Q: A glutamate flanked by aspartates marks an acidic helix on the target, an RNA-binding protein from Peptococcus. What suits an antibody Fv to this site?

Target: MTVLTKKQIKGLRKMAQTTKGTVQVGKSGVTDGTLINLNEALLAHELVKVTVLKNSTDAIGDIAEALADASEAVLVQVIGRQIVLYKQNPDKPFIELADL

Starting Fv: VH: EVQLVESGGGLVQPGGSLRLSCAASGFVFDYRSMNWVRQAPGKGLEWVSYINDDGSEIYYADSVKGRFTISRDNAKNSLYLQMNSLRAEDTAVYYCARVSFPPGYYVRARLLGYWGQGTLVTVSS VL: DIVMTQSPLSLPVTPGEPASISCRSSQSLLASRGINLLDWYLQKPGQSPQLLIYLASNRASGVPDRFSGSGSGTDFTLKISRVEAEDVGVYYCMQSLSGYTFGQGTRLEIK

Modelled complex:
Amino acid sequence: MTVLTKKQIKGLRKMAQTTKGTVQVGKSGVTDGTLINLNEALLAHELVKVTVLKNSTDAIGDIAEALADASEAVLVQVIGRQIVLYKQNPDKPFIELADL
Amino acid sequence: EVQLVESGGGLVQPGGSLRLSCAASGFVFDYRSMNWVRQAPGKGLEWVSYINDDGSEIYYADSVKGRFTISRDNAKNSLYLQMNSLRAEDTAVYYCARVSFPPGYYVRARLLGYWGQGTLVTVSS
Amino acid sequence: DIVMTQSPLSLPVTPGEPASISCRSSQSLLASRGINLLDWYLQKPGQSPQLLIYLASNRASGVPDRFSGSGSGTDFTLKISRVEAEDVGVYYCMQSLSGYTFGQGTRLEIK
């Protein structure tokens, strides 16, 4: 589990402003399929924005905490219906934490 | 590793006030739901209060409602419990606890997965 | 309000023998998708509580397989197949369907 400094978290939040949502949570909530998609996105991009669709009935905060727990990712930010997660690729790290 | 460390316990007279703190480390505190749970000496566990990530959802046990206030300071990675109008029955060890979600059941159960070591509050004349 | 009742409240056990603890709720804890919102916690002497069993029957990480949970609705059981000295402590059931409510606790002691 990666422990980030406050400065690193701020850097990731800034980077997330231009990150497109590529993973969605809808009516079915967080499913095994959701987690497969999220884990693939985390491996590919390390910083991922998840969009909770308006038809989701679960609390956004619960979804965010559950996604972070299940993917072993850092919960970087929750704004409105957008959840930002970070997980360093263990084999091929992409985001330089020192540059944040 | 997740660590939660409570502080601020002590001896206080009935009717008095005390503020408990819980310092969090080993995870990003900002977006994690938190609880206070207490245990009177020789007695069982009693849930006291809950606060979500930004403080927009706050709940209290009926036994403390109106007297206790839960709050958080995300910049300081800290959870607080302000206790006013203290009574003898508030004498207990106070624990902070972080919510976790079980695999396969993602949003249906808010587990008390991580606990601090507790801080003792004694309300006595 | 949901009332949680444990029995027995005191359980002396000889090491190597089984132990069984009952937990009953005043309301069904069966939620959607067949999930029972009942957890078990263990508090060892001088320690904070720790999660032992979640959602009636699932062992938390690091919990030995001699611990098992069962039950549904209003009636739940925690079993220890062979009690060891390290199992001494107070066992609590907890409902999470509506807020959190703990049972009174069952003190397990070596006889």
């Amino acid at each position: 589990m990666t422990v980030l400094t406050k400065k690193q978290i701020k850097g990731l939040r800034k980077m997330a402003q231009t990150t497109k949502g590529t993973v969605q949570v809808g009516k079915s909530g967080v499913t095994d399929g959701t987690l497969i998609n999220l884990n693939e996105a985390l491996l590919a991009h390390e910083l991922v924005k998840v969009t909770v669709l308006k038809n989701s009935t679960d609390a956004i905060g619960d979804i965010a905490e559950a996604l972070a727990d299940a993917s072993e990712a850092v919960l970087v930010q929750v704004i409105g219906r957008q959840i930002v997660l970070y997980k360093q690729n263990p084999d091929k790290p992409f985001i330089e934490l020192a540059d944040l | 590793e997740v660590q939660l460390v409570e502080s601020g316990g002590g001896l206080v007279q009935p009717g008095g006030s005390l503020r408990l703190s819980c310092a969090a480390s080993g995870f990003v505190f900002d977006y994690r739901s938190m609880n206070w749970v207490r245990q009177a000496p020789g007695k069982g566990l009693e849930w006291v209060s809950y606060i979500n990530d930004d403080g927009s959802e706050i709940y209290y046990a009926d036994s403390v409602k109106g007297r206790f206030t839960i709050s958080r300071d995300n910049a300081k990675n800290s959870l607080y419990l302000q206790m006013n109008s203290l009574r003898a029955e508030d004498t207990a060890v106070y624990y902070c606890a972080r919510v976790s979600f079980p695999p396969g059941y993602y949003v249906r159960a808010r587990l008390l997965g991580y606990w601090g070591q507790g801080t003792l509050v004694t309300v006595s004349s | 309000d949901i009332v949680m009742t444990q029995s027995p409240l005191s359980l002396p056990v000889t090491p190597g023998e089984p132990a069984s603890i009952s937990c009953r709720s005043s309301q069904s804890l069966l939620a959607s998708r067949g999930i029972n919102l009942l957890d078990w916690y263990l508090q060892k002497p001088g320690q904070s509580p720790q999660l032992l069993i979640y959602l009636a029957s699932n062992r938390a990480s690091g919990v030995p397989d001699r611990f098992s949970g069962s039950g549904s609705g209003t009636d739940f059981t925690l079993k220890i197949s062979r009690v060891e000295a390290e199992d001494v402590g107070v066992y609590y059931c907890m409902q999470s369907l509506s807020g959190y409510t703990f049972g009174q606790g069952t003190r397990l002691e070596i006889k």

A: All structures and binding effects here are computed and would need testing by experiment. Numbering is sequential along each chain, and each step is compared with the template, the best design so far.

Q: What does heavy-chain G26→S + R110→P do?

A: G26 in CDR-H1 grazes target V3, while R110 in CDR-H3 forms a salt bridge with target D62. The pair ranks far worse, and no reliable complex emerges. Proline removes the charge and may distort the loop, though neither replacement is isolated.

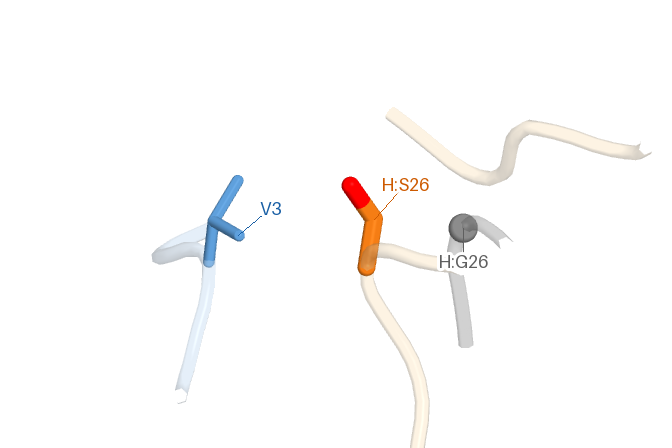
Heavy-chain G26→S beside target V3, with the old residue gray, the new one orange and the target blue. The close-ups each come from a single predicted structure, whose polar contacts are dashed; the description keeps to bonds found in a majority of the models.

Q: And heavy-chain S33→T + D53→Y?

A: S33 in CDR-H1 hydrogen-bonds to target E65 through backbone and side chain; D53 in CDR-H2 has no steady partner. The modelled interaction gets stronger, and this becomes the template. T33 keeps those bonds, while Y53 rests against target G61 and V78. That added packing plausibly helps, though threonine may contribute.

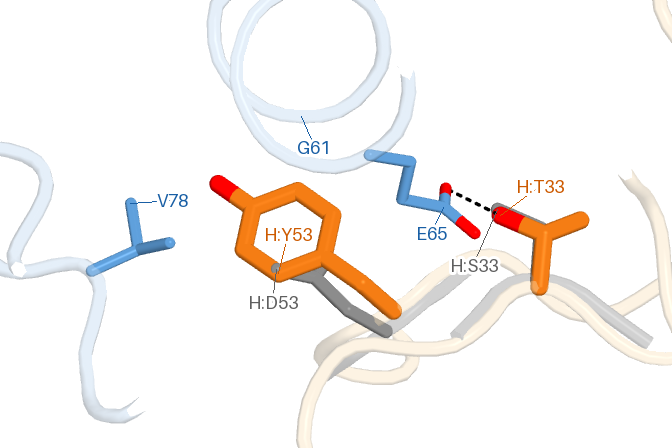
Heavy-chain S33→T + D53→Y with target G61, E65 and V78.

Q: What about heavy-chain Y31→N?

A: Y31 in CDR-H1 lies along the target strand from L75 to V78. The replacement is predicted to be very damaging. N31 touches target A68 and L75, and despite some new packing nearby, heavy-chain V28, D30 and Y53 lose target I9, R13 and V78, respectively. The large ring probably seats this whole region.

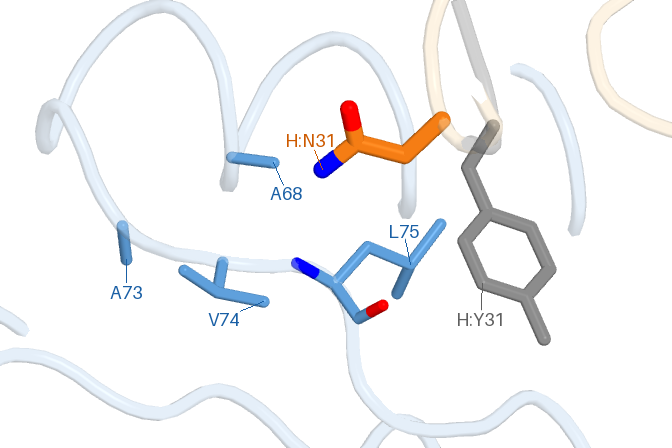
Heavy-chain Y31→N near target A68 and L75, with the old binder overlaid on the new pose.

Q: How does heavy-chain G26→F + V107→K fare?

A: G26 skims target V3, and V107 in CDR-H3 sits against target V30, D58 and D62. The design ranks worse. F26 packs against V3 and K107 forms a salt bridge with D58, but position 107 loses V30 and D62, and heavy-chain Y53 loses target V78. The lost packing may outweigh the gains.

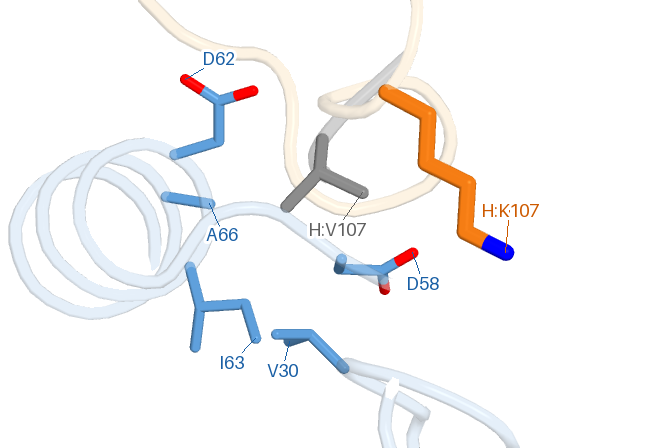
Heavy-chain V107→K with target V30, D58 and D62.

Q: What follows from heavy-chain D30→S + R110→N?

A: D30 in CDR-H1 pairs with target K6 and R13, and R110 with target D62. The combination is expected to hurt greatly. The binder cannot be placed with confidence, perhaps because neutral side chains forfeit salt bridges in both loops.

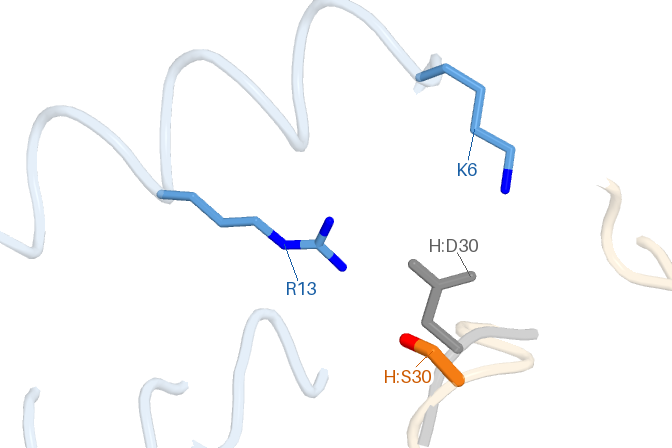
Heavy-chain D30→S near target K6 and R13, with the variant overlaid on the template's pose.

Q: And heavy-chain Y53→K?

A: Y53 contacts target G61 and V78. Lysine is predicted to be tolerated, ranking about level, so the template stays. K53 still reaches V78, suggesting that its long hydrocarbon stem can stand in for the ring.

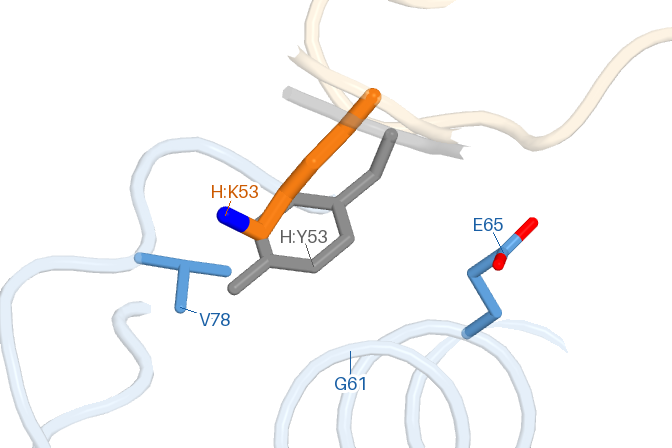
Heavy-chain Y53→K with target G61, E65 and V78.

Q: What happens with heavy-chain F101→V?

A: F101 in CDR-H3 covers target D62, E65 and A66, and its backbone hydrogen-bonds to target D69. The modelled interaction gets weaker. V101 keeps all but the D62 contact. Valine probably covers the helix less fully, and new polar contacts elsewhere do not compensate.

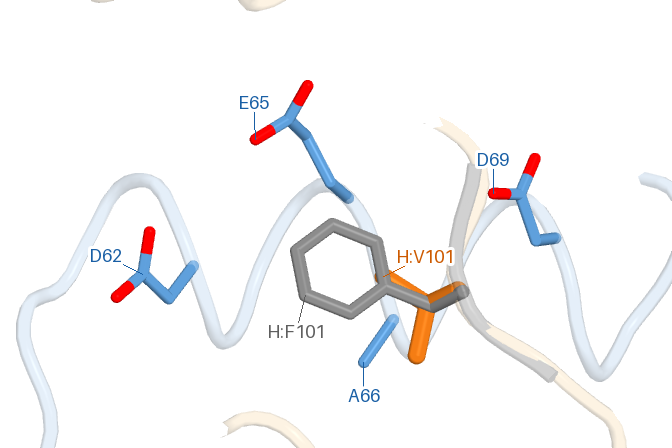
Heavy-chain F101→V with target D62, E65, A66 and D69.

Q: How about heavy-chain Y106→I + R110→K?

A: In this template, Y106 in CDR-H3 has no lasting target contact, and R110 pairs with target D62. The design ranks better, and both replacements carry forward. K110 keeps the salt bridge, I106 remains without a steady partner, and heavy-chain Y105 now meets target V30 and L35. The loop may settle differently, through either replacement or both.

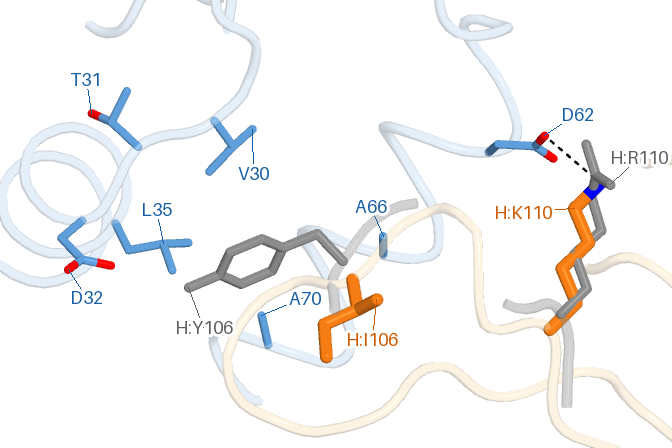
Heavy-chain Y106→I + R110→K with target V30, L35 and D62.

Q: And heavy-chain K110→H?

A: K110 holds the salt bridge to target D62. This replacement is expected to hurt. H110 touches and hydrogen-bonds to D62, but histidine is mostly uncharged at neutral pH, so it likely matches the carboxylate less well than lysine or arginine.

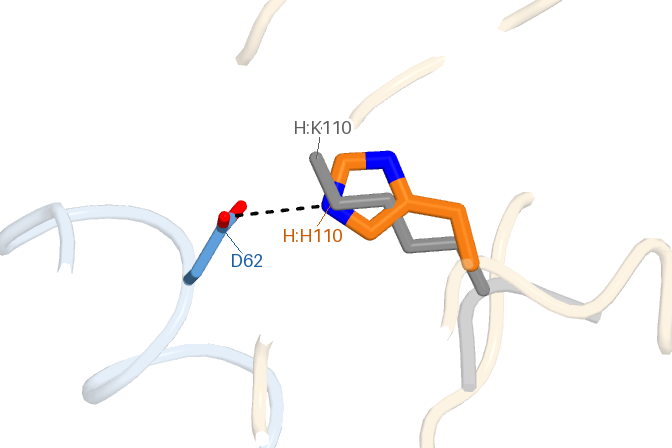
Heavy-chain K110→H with target D62.

Q: What does heavy-chain G26→D + F101→L do?

A: G26 only brushes target V3, while F101 now lies on target E65, A66 and D69. The pair ranks far worse. D26 stays peripheral; L101 keeps the backbone bond but shifts its packing from D69 to target D62, and heavy-chain Y105 loses target L35. Either losing the ring or adding the charge could be responsible.

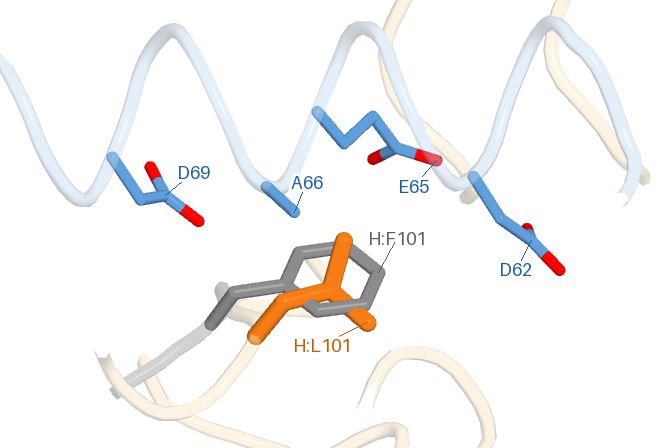
Heavy-chain F101→L with target D62, E65, A66 and D69.

Q: What about heavy-chain Y105→G?

A: Y105 in CDR-H3 presses against target V30, L35, A66 and L67. Glycine is predicted to be advantageous and joins the template. G105 hardly reaches the target, but heavy-chain V107 gains packing with target V30, and heavy-chain K110 with target D62. Removing bulk may let these neighbours sit closer.

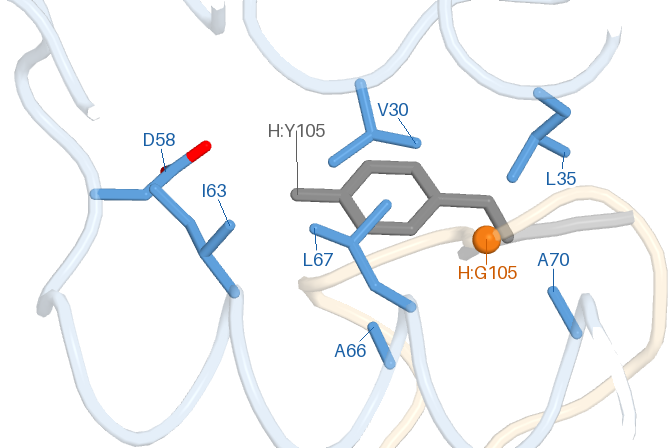
Heavy-chain Y105→G with target V30, L35, A66 and L67.

Q: And heavy-chain S100→K + F101→L?

A: S100 in CDR-H3 grazes target D69, and F101 covers target E65, A66 and D69. The modelled interaction gets much weaker. K100 forms no salt bridge, L101 stops packing against D69, and heavy-chain V107 loses target V30 and I63. The pair seems to disturb the loop's fit.

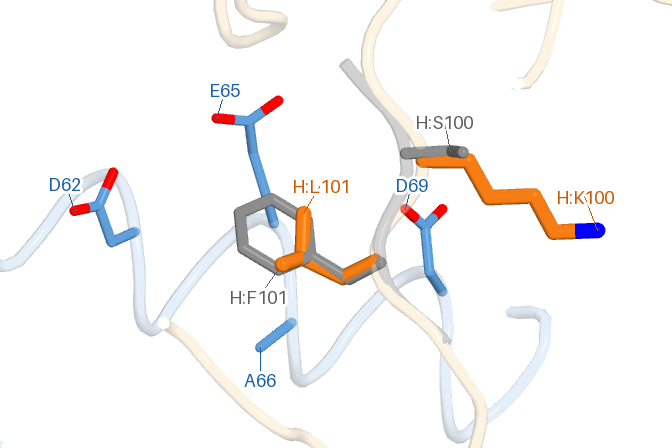
Heavy-chain S100→K + F101→L with target E65, A66 and D69.

Q: How does heavy-chain V107→K fare alone?

A: V107 nestles among target V30, D58, D62 and I63. Lysine ranks worse. It gains a salt bridge to D58 but stops packing against D62, as does heavy-chain K110, and heavy-chain Y53 loses target V78. A compact nonpolar side chain apparently fits better, despite the surrounding acids.

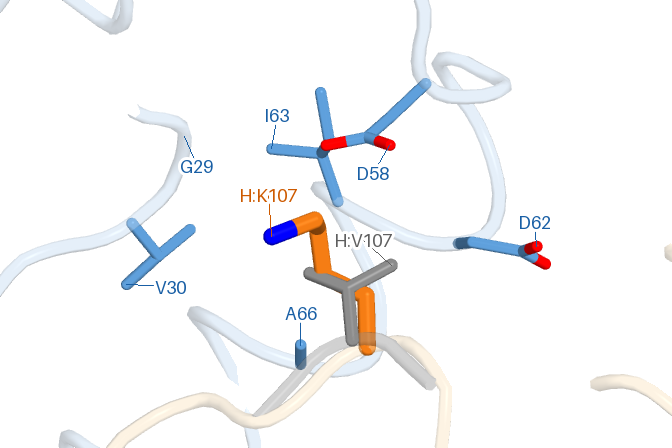
Heavy-chain V107→K with target V30, D58, D62 and I63.

Q: What comes of heavy-chain T33→F + F101→L?

A: T33 hydrogen-bonds to target E65, and F101 rests on target E65, A66 and D69. The pair is predicted to be severely damaging and yields no dependable pose. Phenylalanine lacks threonine's hydroxyl and may crowd E65, but its effect cannot be separated from leucine's.

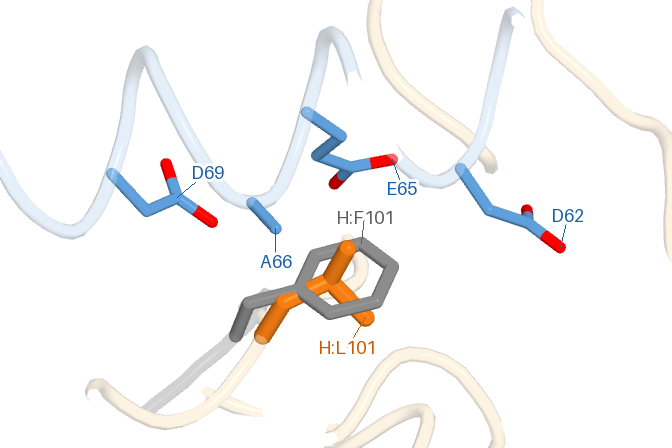
Heavy-chain F101→L with target D62, E65, A66 and D69.

Q: And light-chain R33→N?

A: R33 in CDR-L1 just brushes target V30. The ranking is essentially unchanged, and the template stays. N33 has no steady contact, and heavy-chain K110 loses its packing against target D62. This light-chain position seems peripheral.

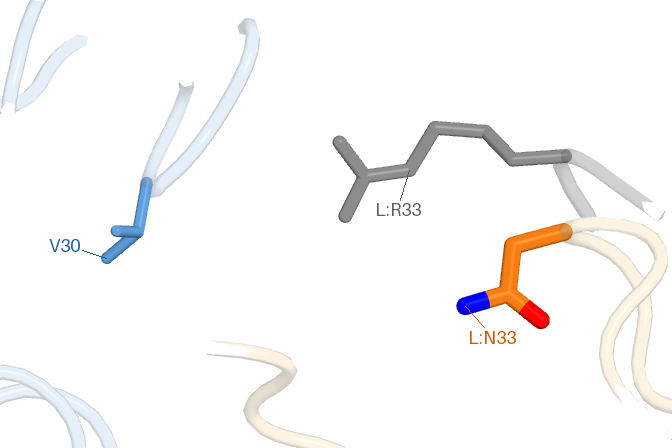
Light-chain R33→N with target V30.

Q: What about heavy-chain Y53→E + P102→I?

A: Y53 lies against target G61 and V78, while P102 in CDR-H3 skims target A70. The design ranks far worse. E53 puts negative charge near target E65, I102 still hardly touches A70, and heavy-chain V107 loses target V30. Repulsion is a likely cause, though removing proline may also loosen the loop.

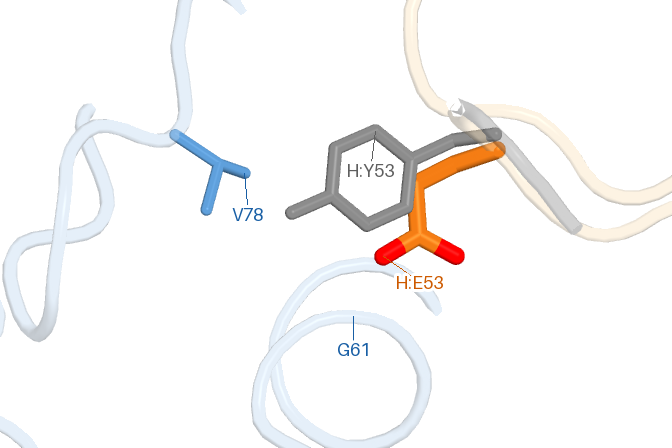
Heavy-chain Y53→E with target G61 and V78.

Q: Which design ranks best overall?

A: The template carrying heavy-chain S33→T + D53→Y + Y105→G + Y106→I + R110→K. It ranks far better than the start, with a confidently predicted interface.

Final Fv: VH: EVQLVESGGGLVQPGGSLRLSCAASGFVFDYRTMNWVRQAPGKGLEWVSYINYDGSEIYYADSVKGRFTISRDNAKNSLYLQMNSLRAEDTAVYYCARVSFPPGGIVRAKLLGYWGQGTLVTVSS VL: DIVMTQSPLSLPVTPGEPASISCRSSQSLLASRGINLLDWYLQKPGQSPQLLIYLASNRASGVPDRFSGSGSGTDFTLKISRVEAEDVGVYYCMQSLSGYTFGQGTRLEIK

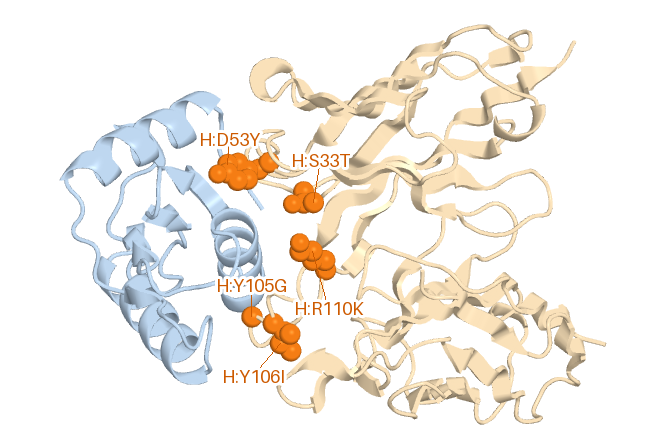
The final complex, with the target pale blue, the binder pale orange and side chains that differ from the start as orange spheres.

Q: What does this target want from a binder?

A: The predictions favor an interface carried by the heavy chain. Along the acidic helix, they favor positive heavy-chain side chains, R32 and R98 facing target D69 and K110 facing target D62, with a small hydroxyl at heavy-chain 33 for target E65. Heavy-chain D30 supplies the opposite charge for target R13.

For packing, they favor aromatic heavy-chain Y31 on the strand and F101 on the helix, compact V107 near target V30 and I63, and tyrosine or lysine at heavy-chain 53 reaching target V78. Glycine ranks above tyrosine at heavy-chain 105.

They disfavor shrinking heavy-chain 31 or 101, removing the charge at 110 and placing lysine at 107. Paired replacements also suggest, less certainly, avoiding bulk at heavy-chain 33, an acid at 53 and loss of the acid at 30.